An aspartate stands on a loop of the target, and an arginine, an isoleucine and a leucine of the starting nanobody gather around it. The target is a Kazal-like domain-containing protein from Verrucomicrobiales, and the sequence used may be just one domain of it. All structures and binding effects here are computed, and none has been measured.

Target sequence: MCTREFRPVCGCDGRTYGNACEAAAAGVNVASQGACIVEKECRTKADCGDTDYCVFDNGCRGPGVCQARPRLCTRELNPVCGCDGRTYPNPCEAARAGVNVANRGACPQILVPRGAP

Starting nanobody: QVQLVESGGGVVQTGDSLMLSCTVSGHIFSIYAAGWFRQTPRKQREFVAAIRWRGRSAIYGNSVKGRFTVSRDNAKNMVYLRMNSLKPEDTAVYFCAVDVGPYGILNSEDFYAYWGQGTQVTVSS

A model of the two together, with the target as the first chain:
């Protein structure tokens, strides 16, 4: 009987579970709080495995570290602007798409001036 | 409730070293990163340093790179800032902060959910 809360843990099997209860249901001890961090350094997504992406230390450019993309996200409404120019409902949804966050809040709208020379 | 308490601040001379500590306590479900920021009365808060809670990645503000080192002790839920070669320009209130999601920007205060009250560091000439 597990809640649906997203409080990720890293299992001793090296896999990220949505919460400690999910790890226990799989018969896996918790190695640490938080998602598993793949300690492989990266500069682009190509440096990471198929289910991972490069989480940049600063903004939209590496270097960074490979991290697994989340399988599930909460319904938190905390919009962010992705480095791909798209607005995501929350940082987790950007991460699910493999996209780093450029800034908090929705991406700026692009306005085309009327009457420009 | 998550609480952060800084310690180790004080008055030192130019060229001295100082180590700040930050204890993170309370209901901690996940920590992605810990950061240090500093504030003078007349300026916006400045990023000092941040470290990922897993792995060893650390980043530094340009004004402190090479002089300051951020570190952590996950077993004790502590974060440290070793400050070497202190200058009068380093005088500020230093805050520790934690980011609870792995998807934020390490040098942006907007992504840090929990903050301490700060500790004063004063560097005399």
């Amino acid at each position: 009987m597990c809640t649906r809360e997203f409080r990720p843990v890293c299992g001793c099997d090296g896999r990220t579970y949505g919460n400690a209860c999910e790890a226990a249901a799989a018969g896996v001890n918790v190695a640490s709080q938080g998602a598993c961090i793949v300690e492989k350094e990266c500069r682009t997504k190509a440096d990471c495995g198929d289910t991972d992406y490069c989480v940049f230390d600063n903004g939209c450019r590496g270097p960074g570290v490979c991290q697994a993309r989340p399988r599930l996200c909460t319904r938190e409404l905390n919009p962010v602007c992705g480095c791909d120019g798209r607005t995501y409902p929350n940082p987790c949804e950007a991460a699910r798409a493999g996209v780093n966050v450029a800034n908090r809040g929705a991406c700026p709208q692009i306005l085309v001036p009327r009457g420009a020379p | 409730q998550v609480q952060l308490v800084e310690s180790g601040g004080g008055v030192v001379q130019t060229g001295d070293s100082l180590m700040l500590s930050c204890t993170v306590s309370g209901h901690i479900f996940s920590i992605y990163a810990a950061g240090w920021f500093r504030q003078t009365p007349r300026k916006q808060r400045e990023f000092v340093a941040a470290i990922r809670w897993r792995g060893r990645s650390a980043i530094y503000g340009n004004s402190v790179k090479g002089r300051f080192t951020v570190s952590r002790d996950n077993a004790k839920n502590m974060v440290y800032l070793r400050m070497n070669s202190l200058k009068p320009e380093d005088t500020a209130v230093y805050f520790c902060a934690v980011d609870v999601g792995p998807y934020g920007i390490l040098n942006s205060e907007d992504f840090y959910a929990y903050w301490g009250q700060g500790t004063q560091v004063t560097v005399s000439s």

Residues are numbered sequentially along each chain, not by an antibody scheme. Each mutant is made from the best design so far and compared with it.

## I105V in CDR3

Does I105V favour or disfavour binding to the target? It is predicted to do neither, and the starting design stays in place. The binder's I105 lies against target V101 and A102. Valine, one carbon shorter, still reaches V101 but loses A102, which suggests that the second contact adds little.

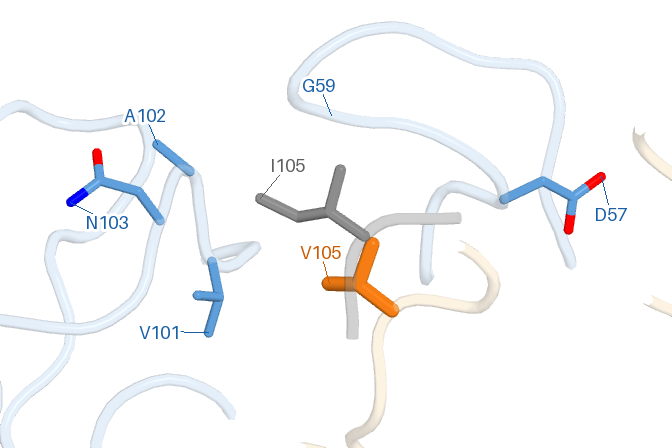
I105V, with the old side chain in gray, the new one in orange, and target residues including V101 and A102 in blue. Here and below, any dashes link polar atoms that lie close in one sampled model; the text follows the consensus of the predictions, so the two can differ.

## Y103T in CDR3

What is the effect of Y103T on binding? Negative, in the prediction, so it is dropped. The binder's Y103 rests on a nonpolar patch made of target P70 and the helix residues P91, C92 and A95. With threonine, no reliable complex emerges. A small side chain probably cannot cover this patch as a broad ring does.

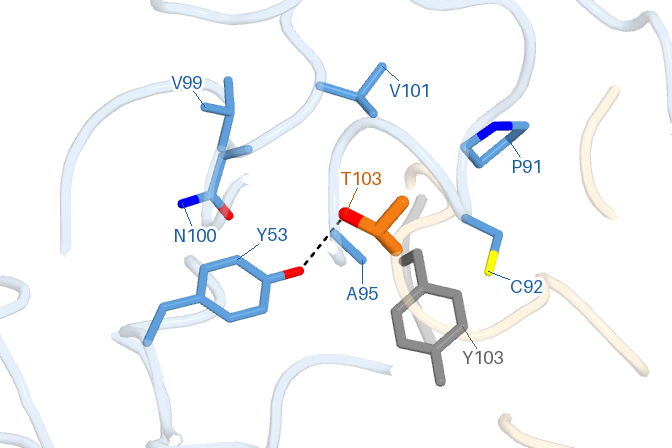
Y103T, with target residues including P91, C92 and A95.

## Y103F in CDR3

Does Y103F do anything to binding at all? Yes, it is expected to weaken it, and tyrosine stays. Phenylalanine keeps the ring that meets target P70, P91, C92 and A95, yet the nanobody can no longer be placed with confidence. The hydroxyl therefore seems to matter too, although tyrosine shows no hydrogen bond to the target that would explain why.

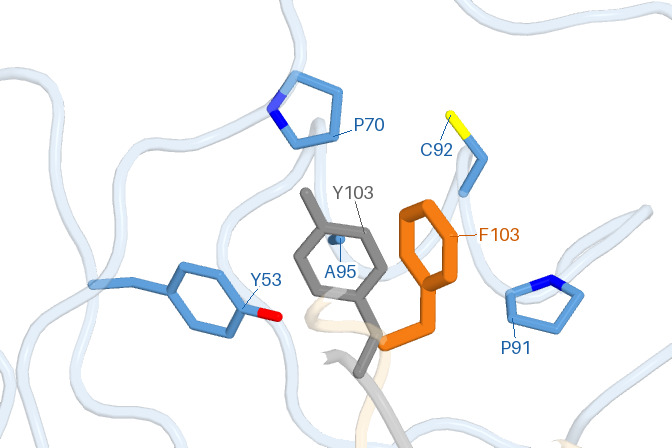
Y103F, with target Y53, P70, P91, C92 and A95.

## S57R in CDR2

Does S57R help or hinder binding? It is predicted to help, and this mutant becomes the best design so far. The binder's serine only grazes target D57 and V65. Arginine forms salt bridges with target E41 and D57, lies against P63 and hydrogen-bonds to the backbone of G64. A long, positive side chain appears well suited to these acidic loops. Meanwhile, binder I59 gains contact with target N58, and binder N107 loses its hydrogen bond to that residue.

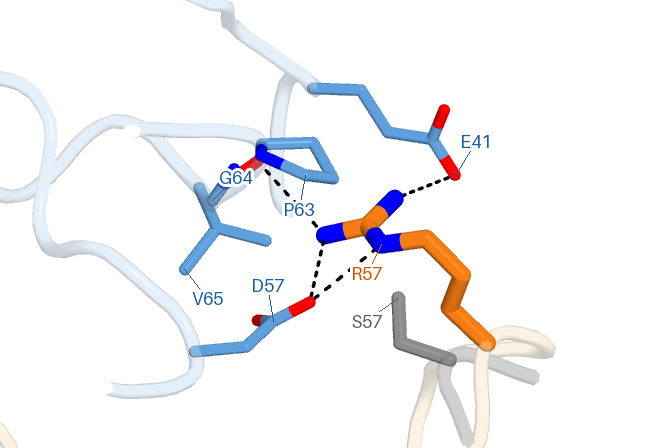
S57R, with target E41, D57, P63, G64 and V65.

## R57S, G104A and I105L

How do R57S, G104A and I105L together affect binding? Very negatively, by the prediction, and none is kept. No dependable pose is found. Returning to serine removes the salt bridges to target E41 and D57, but the starting design docks with serine there, so the CDR3 substitutions probably add harm. Binder G104 has no steady target contact, while I105 touches target N58, V101 and A102. Their effects cannot be separated.

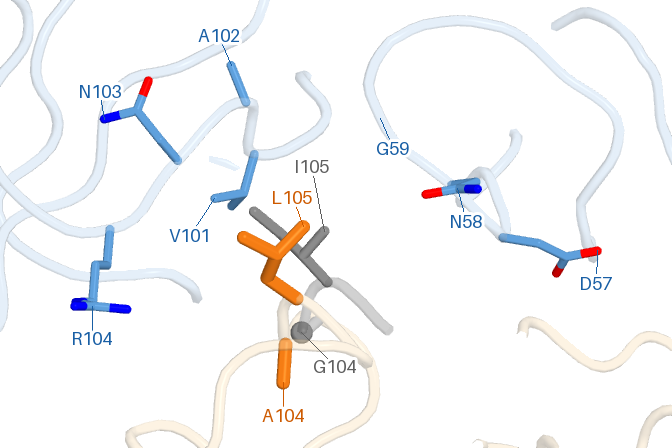
I105L and G104A, with target residues including N58, V101 and A102.

## D99L in CDR3

Does D99L make any difference to binding? Yes, it strengthens predicted binding and is carried forward alongside S57R. Neither aspartate nor leucine makes steady contact with the target, so direct contacts do not explain the gain. Elsewhere, the backbone of binder N107 gains a hydrogen bond to target N58, while binder I59 leaves N58. Replacing a charge at the base of CDR3 may change how the loop sits.

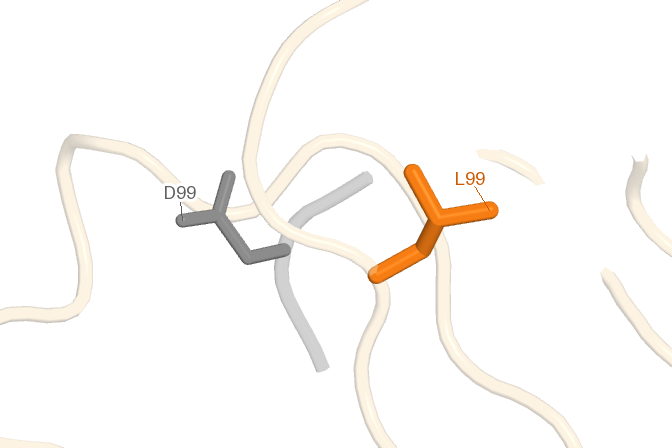
D99L, with no target residue close enough to be drawn.

## Y32L in CDR1

Is Y32L favourable or unfavourable for binding? It is computed to be strongly unfavourable and is rejected. The binder's Y32 only brushes target V55, V65 and Q67, yet with leucine the complex becomes uncertain. Such light contacts hardly account for the loss. The ring may instead support the neighbouring binder loops.

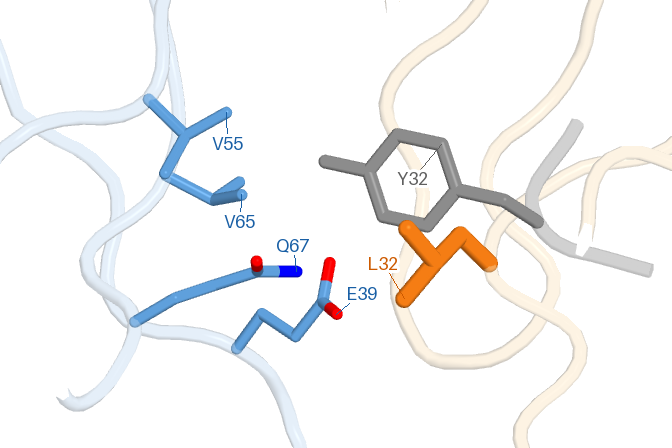
Y32L, with target E39, V55, V65 and Q67.

## R52M in CDR2

What does R52M do to predicted binding? Negative is the word, and the loss is large, so arginine stays. The binder's R52 forms a salt bridge with target D57, hydrogen-bonds to the backbone of target V55 and lies against V65. Methionine is long and flexible but offers neither a charge nor a hydrogen-bond donor, a likely reason that no convincing pose remains.

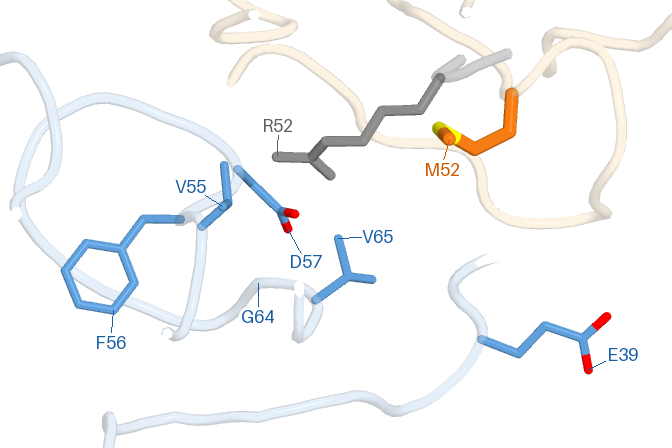
R52M, with target residues including V55, D57 and V65.

## L106I in CDR3

Does L106I change binding at all? Yes, it is expected to weaken it greatly and is discarded. The binder's L106 nestles against target D57, and their backbones share a hydrogen bond. Isoleucine scarcely reaches D57, and binder I105 and N107 lose contacts with target N58 as well. The two side chains are the same size, so shape seems decisive: branching next to the backbone may disturb this close approach.

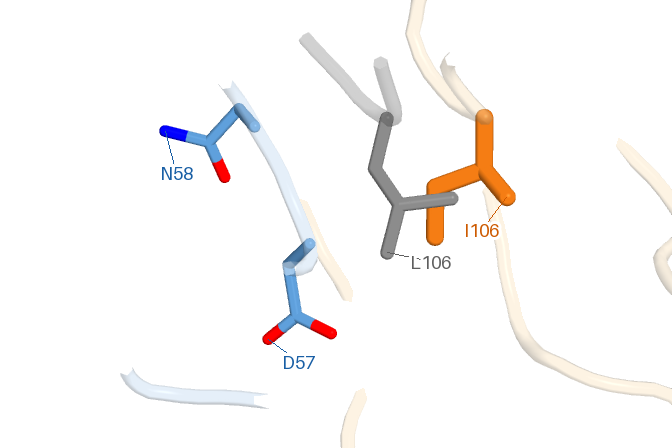
L106I, with target D57 and N58.

## A34P, G55V and F111L

Do A34P, G55V and F111L together favour or disfavour binding? They strongly disfavour it in the prediction, and the mutant is set aside. It yields no trustworthy complex. Binder A34 in CDR1 and G55 in CDR2 have no steady target contacts, whereas F111 in CDR3 lies on target V101, N103 and R104. Losing that ring is a plausible cause, but this mutant alone cannot show it.

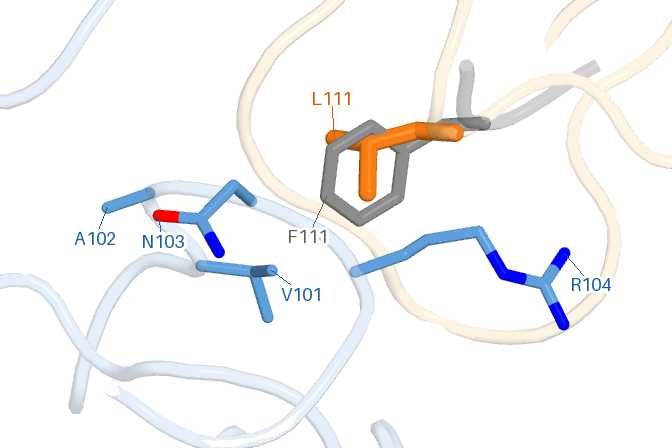
F111L, with target V101, A102, N103 and R104.

## R52Y in CDR2

What is the effect of R52Y on binding? Strongly negative, as modelled, so it is not adopted. Tyrosine still touches target V65 and hydrogen-bonds to D57, but the salt bridge and the bond to the backbone of target V55 are gone. Binder R57 also loses its bond to target G64, and binder L106 no longer leans on D57. As with methionine, a neutral side chain seems a poor replacement beside this aspartate.

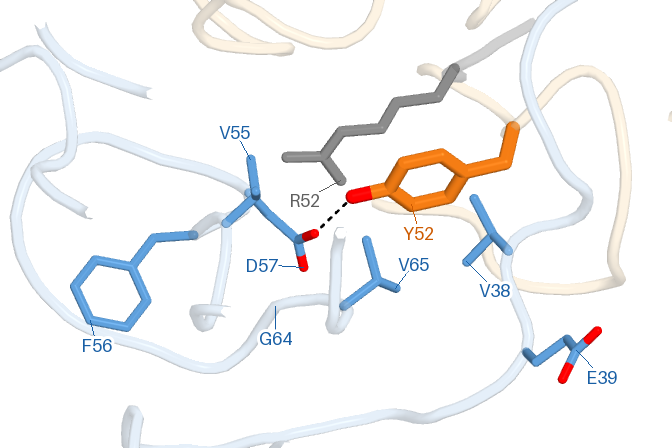
R52Y, with target residues including V55, D57, G64 and V65.

## R52K, P102T and L106I

Do R52K, P102T and L106I together do anything to binding? Yes, they sharply weaken predicted binding, and all are dropped. No pose is reliable. Lysine keeps the charge that binder R52 presents to target D57, and binder P102 has no steady contact to lose. L106I is already very damaging alone, so the result cannot tell us whether lysine or threonine is tolerated.

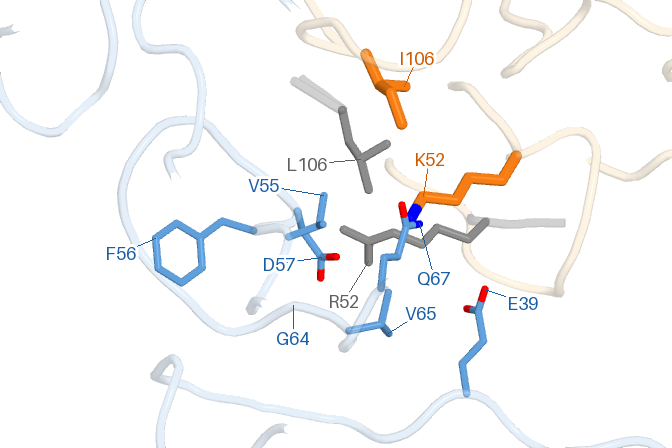
R52K and L106I, with target residues including V55, D57 and V65.

## L106Y in CDR3

Does L106Y help or hinder binding? It is predicted to hinder it badly, and leucine stays. Tyrosine loses the backbone hydrogen bond with target D57 and hardly touches that residue. Binder R52 leaves target V55 and V65, and new contacts with target S32 and Q33 do not compensate. With both isoleucine and tyrosine faring poorly, the position appears to need leucine's particular shape.

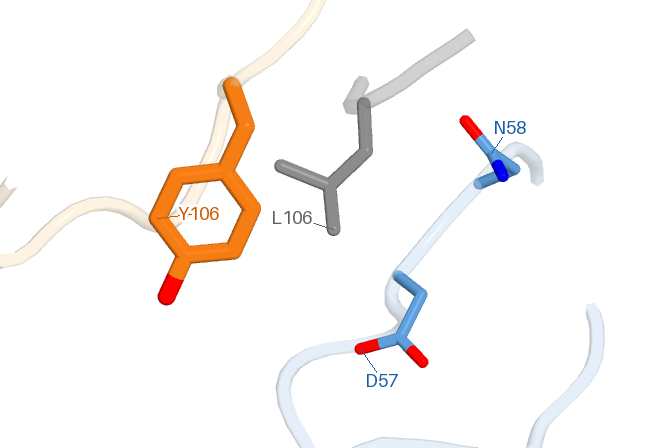
L106Y, with target D57 and N58.

## A34P, G55V and A113G

What is the joint effect of A34P, G55V and A113G? Positive, by the prediction, and all three join the best design so far. Binder V55 now lies against target E39 and V65, where glycine had no steady contact. Binder positions 34 and 113 make none before or after.

Binder Y32 gains a hydrogen bond to the backbone of target A35, and binder P102 settles against A35. Binder R52 and R57 lose their bonds to the target backbone but keep their salt bridges. The added valine surface may help, though no single substitution can be credited.

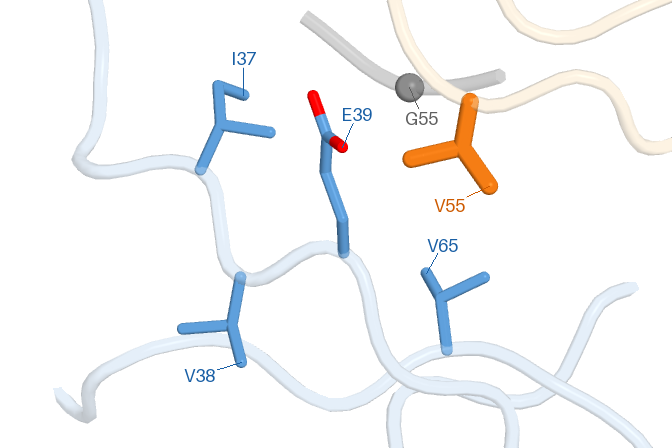
G55V, with target I37, V38, E39 and V65.

## H27E, R57Q and L106N

Do H27E, R57Q and L106N together alter binding? Yes, they are expected to weaken it severely, and none is retained. The nanobody finds no convincing position. Binder H27 in CDR1 only skims target R7. Glutamine cannot make the salt bridges of binder R57 to target E41 and D57, and asparagine replaces the sensitive L106. Either of these two could be responsible, but their shares are unknown.

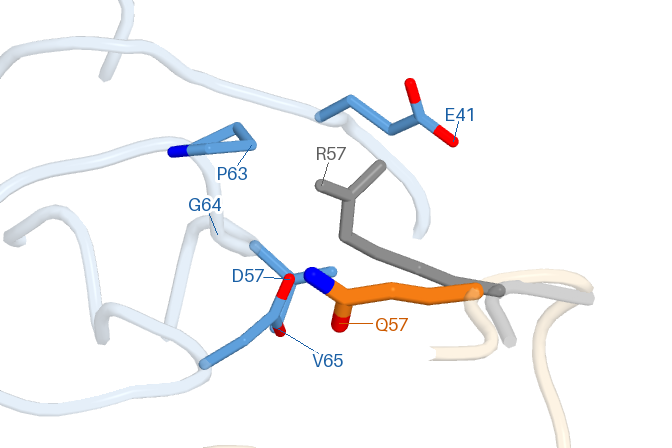
R57Q, with the mutant laid onto the earlier design's pose beside target E41, D57, P63, G64 and V65.

## S30N, P102Y and F111L

Are S30N, P102Y and F111L together favourable for binding? No, they are computed to be very unfavourable and are rejected. The nanobody shifts, and binder R52 loses its salt bridge with target D57. Binder P102 touches target F6 and A35 and makes a backbone hydrogen bond to Q67. Tyrosine instead occupies P70, P91 and C92, the patch used by binder Y103. L111 keeps target R104 but loses V101, and position 30 has no steady contact either way. The blame cannot be divided from this mutant.

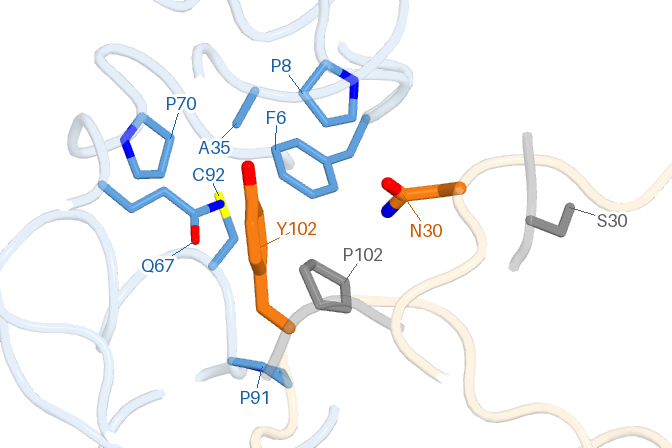
P102Y and S30N, with the old binder laid onto the new pose and target residues including F6, A35, Q67, P70, P91 and C92.

## F111L in CDR3

What is the effect of F111L on its own? Strongly negative for predicted binding, so phenylalanine stays. Its ring lies across target V101 and R104, and with leucine no reliable complex forms. A flat aromatic face probably covers these side chains better than a smaller, branched one. This substitution could by itself explain the poor results of both combinations that contain it.

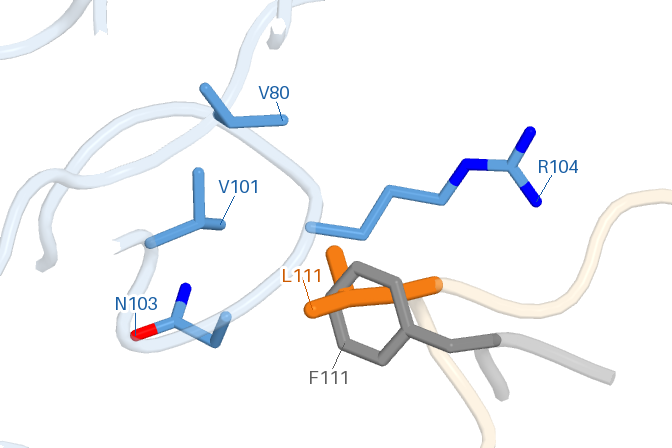
F111L, with target V80, V101, N103 and R104.

## P102Y in CDR3

Does P102Y alone do anything to binding? Yes, it is predicted to weaken it greatly, and proline stays. Tyrosine gives up the contacts with target F6, A35 and Q67 for a hydrogen bond to the backbone of A68 and contact with P70. Binder Y103 loses P70, and binder Y32 loses its bond to target A35. The new ring seems to compete with its neighbour, and the loop may also miss proline's rigidity.

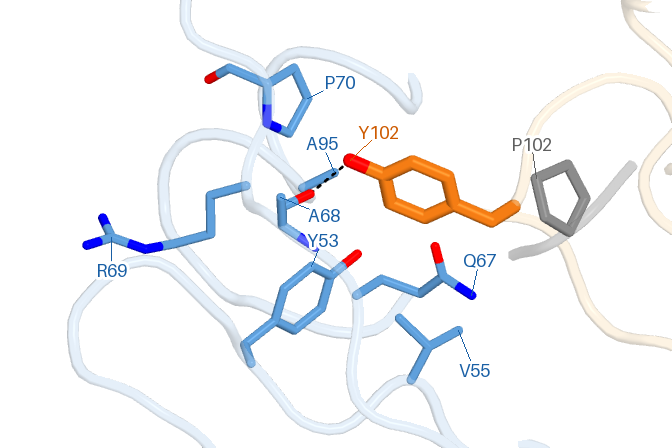
P102Y, with target residues including Q67, A68 and P70.

## What the target asks of a binder

The best design overall carries A34P, G55V, S57R, D99L and A113G. It is predicted to bind far better than the starting nanobody, with moderate confidence in the modelled interface.

Final nanobody: QVQLVESGGGVVQTGDSLMLSCTVSGHIFSIYAPGWFRQTPRKQREFVAAIRWRVRRAIYGNSVKGRFTVSRDNAKNMVYLRMNSLKPEDTAVYFCAVLVGPYGILNSEDFYGYWGQGTQVTVSS

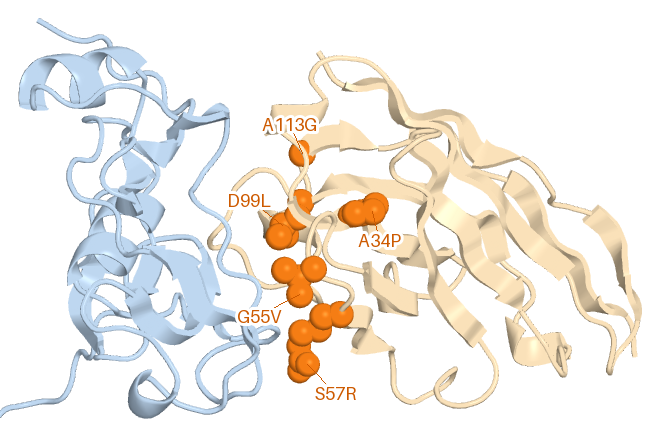
The whole final complex, with the target in pale blue, the binder in pale orange, and side chains that differ from the start as orange spheres.

The predictions favour positive charge facing the target's acidic loops: binder R52 paired with target D57, and binder R57 reaching both E41 and D57. They also favour leucine at binder 106, with its backbone bonded to that of target D57.

The other patches suit rings. Binder Y103 covers target P70, P91, C92 and A95, binder F111 covers V101 and R104, and binder P102 meets F6 and A35. Tyrosine is preferred to leucine at binder 32 despite its light contacts. Leucine at 99 helps, apparently indirectly, while P34, V55 and G113 are supported only as a group. Position 105 accepts isoleucine or valine.

The models argue against neutral replacements for R52, a second tyrosine at 102, and even the seemingly conservative Y103F, L106I and F111L. At this site, they favour matching the exact shape of a side chain as well as its general chemistry.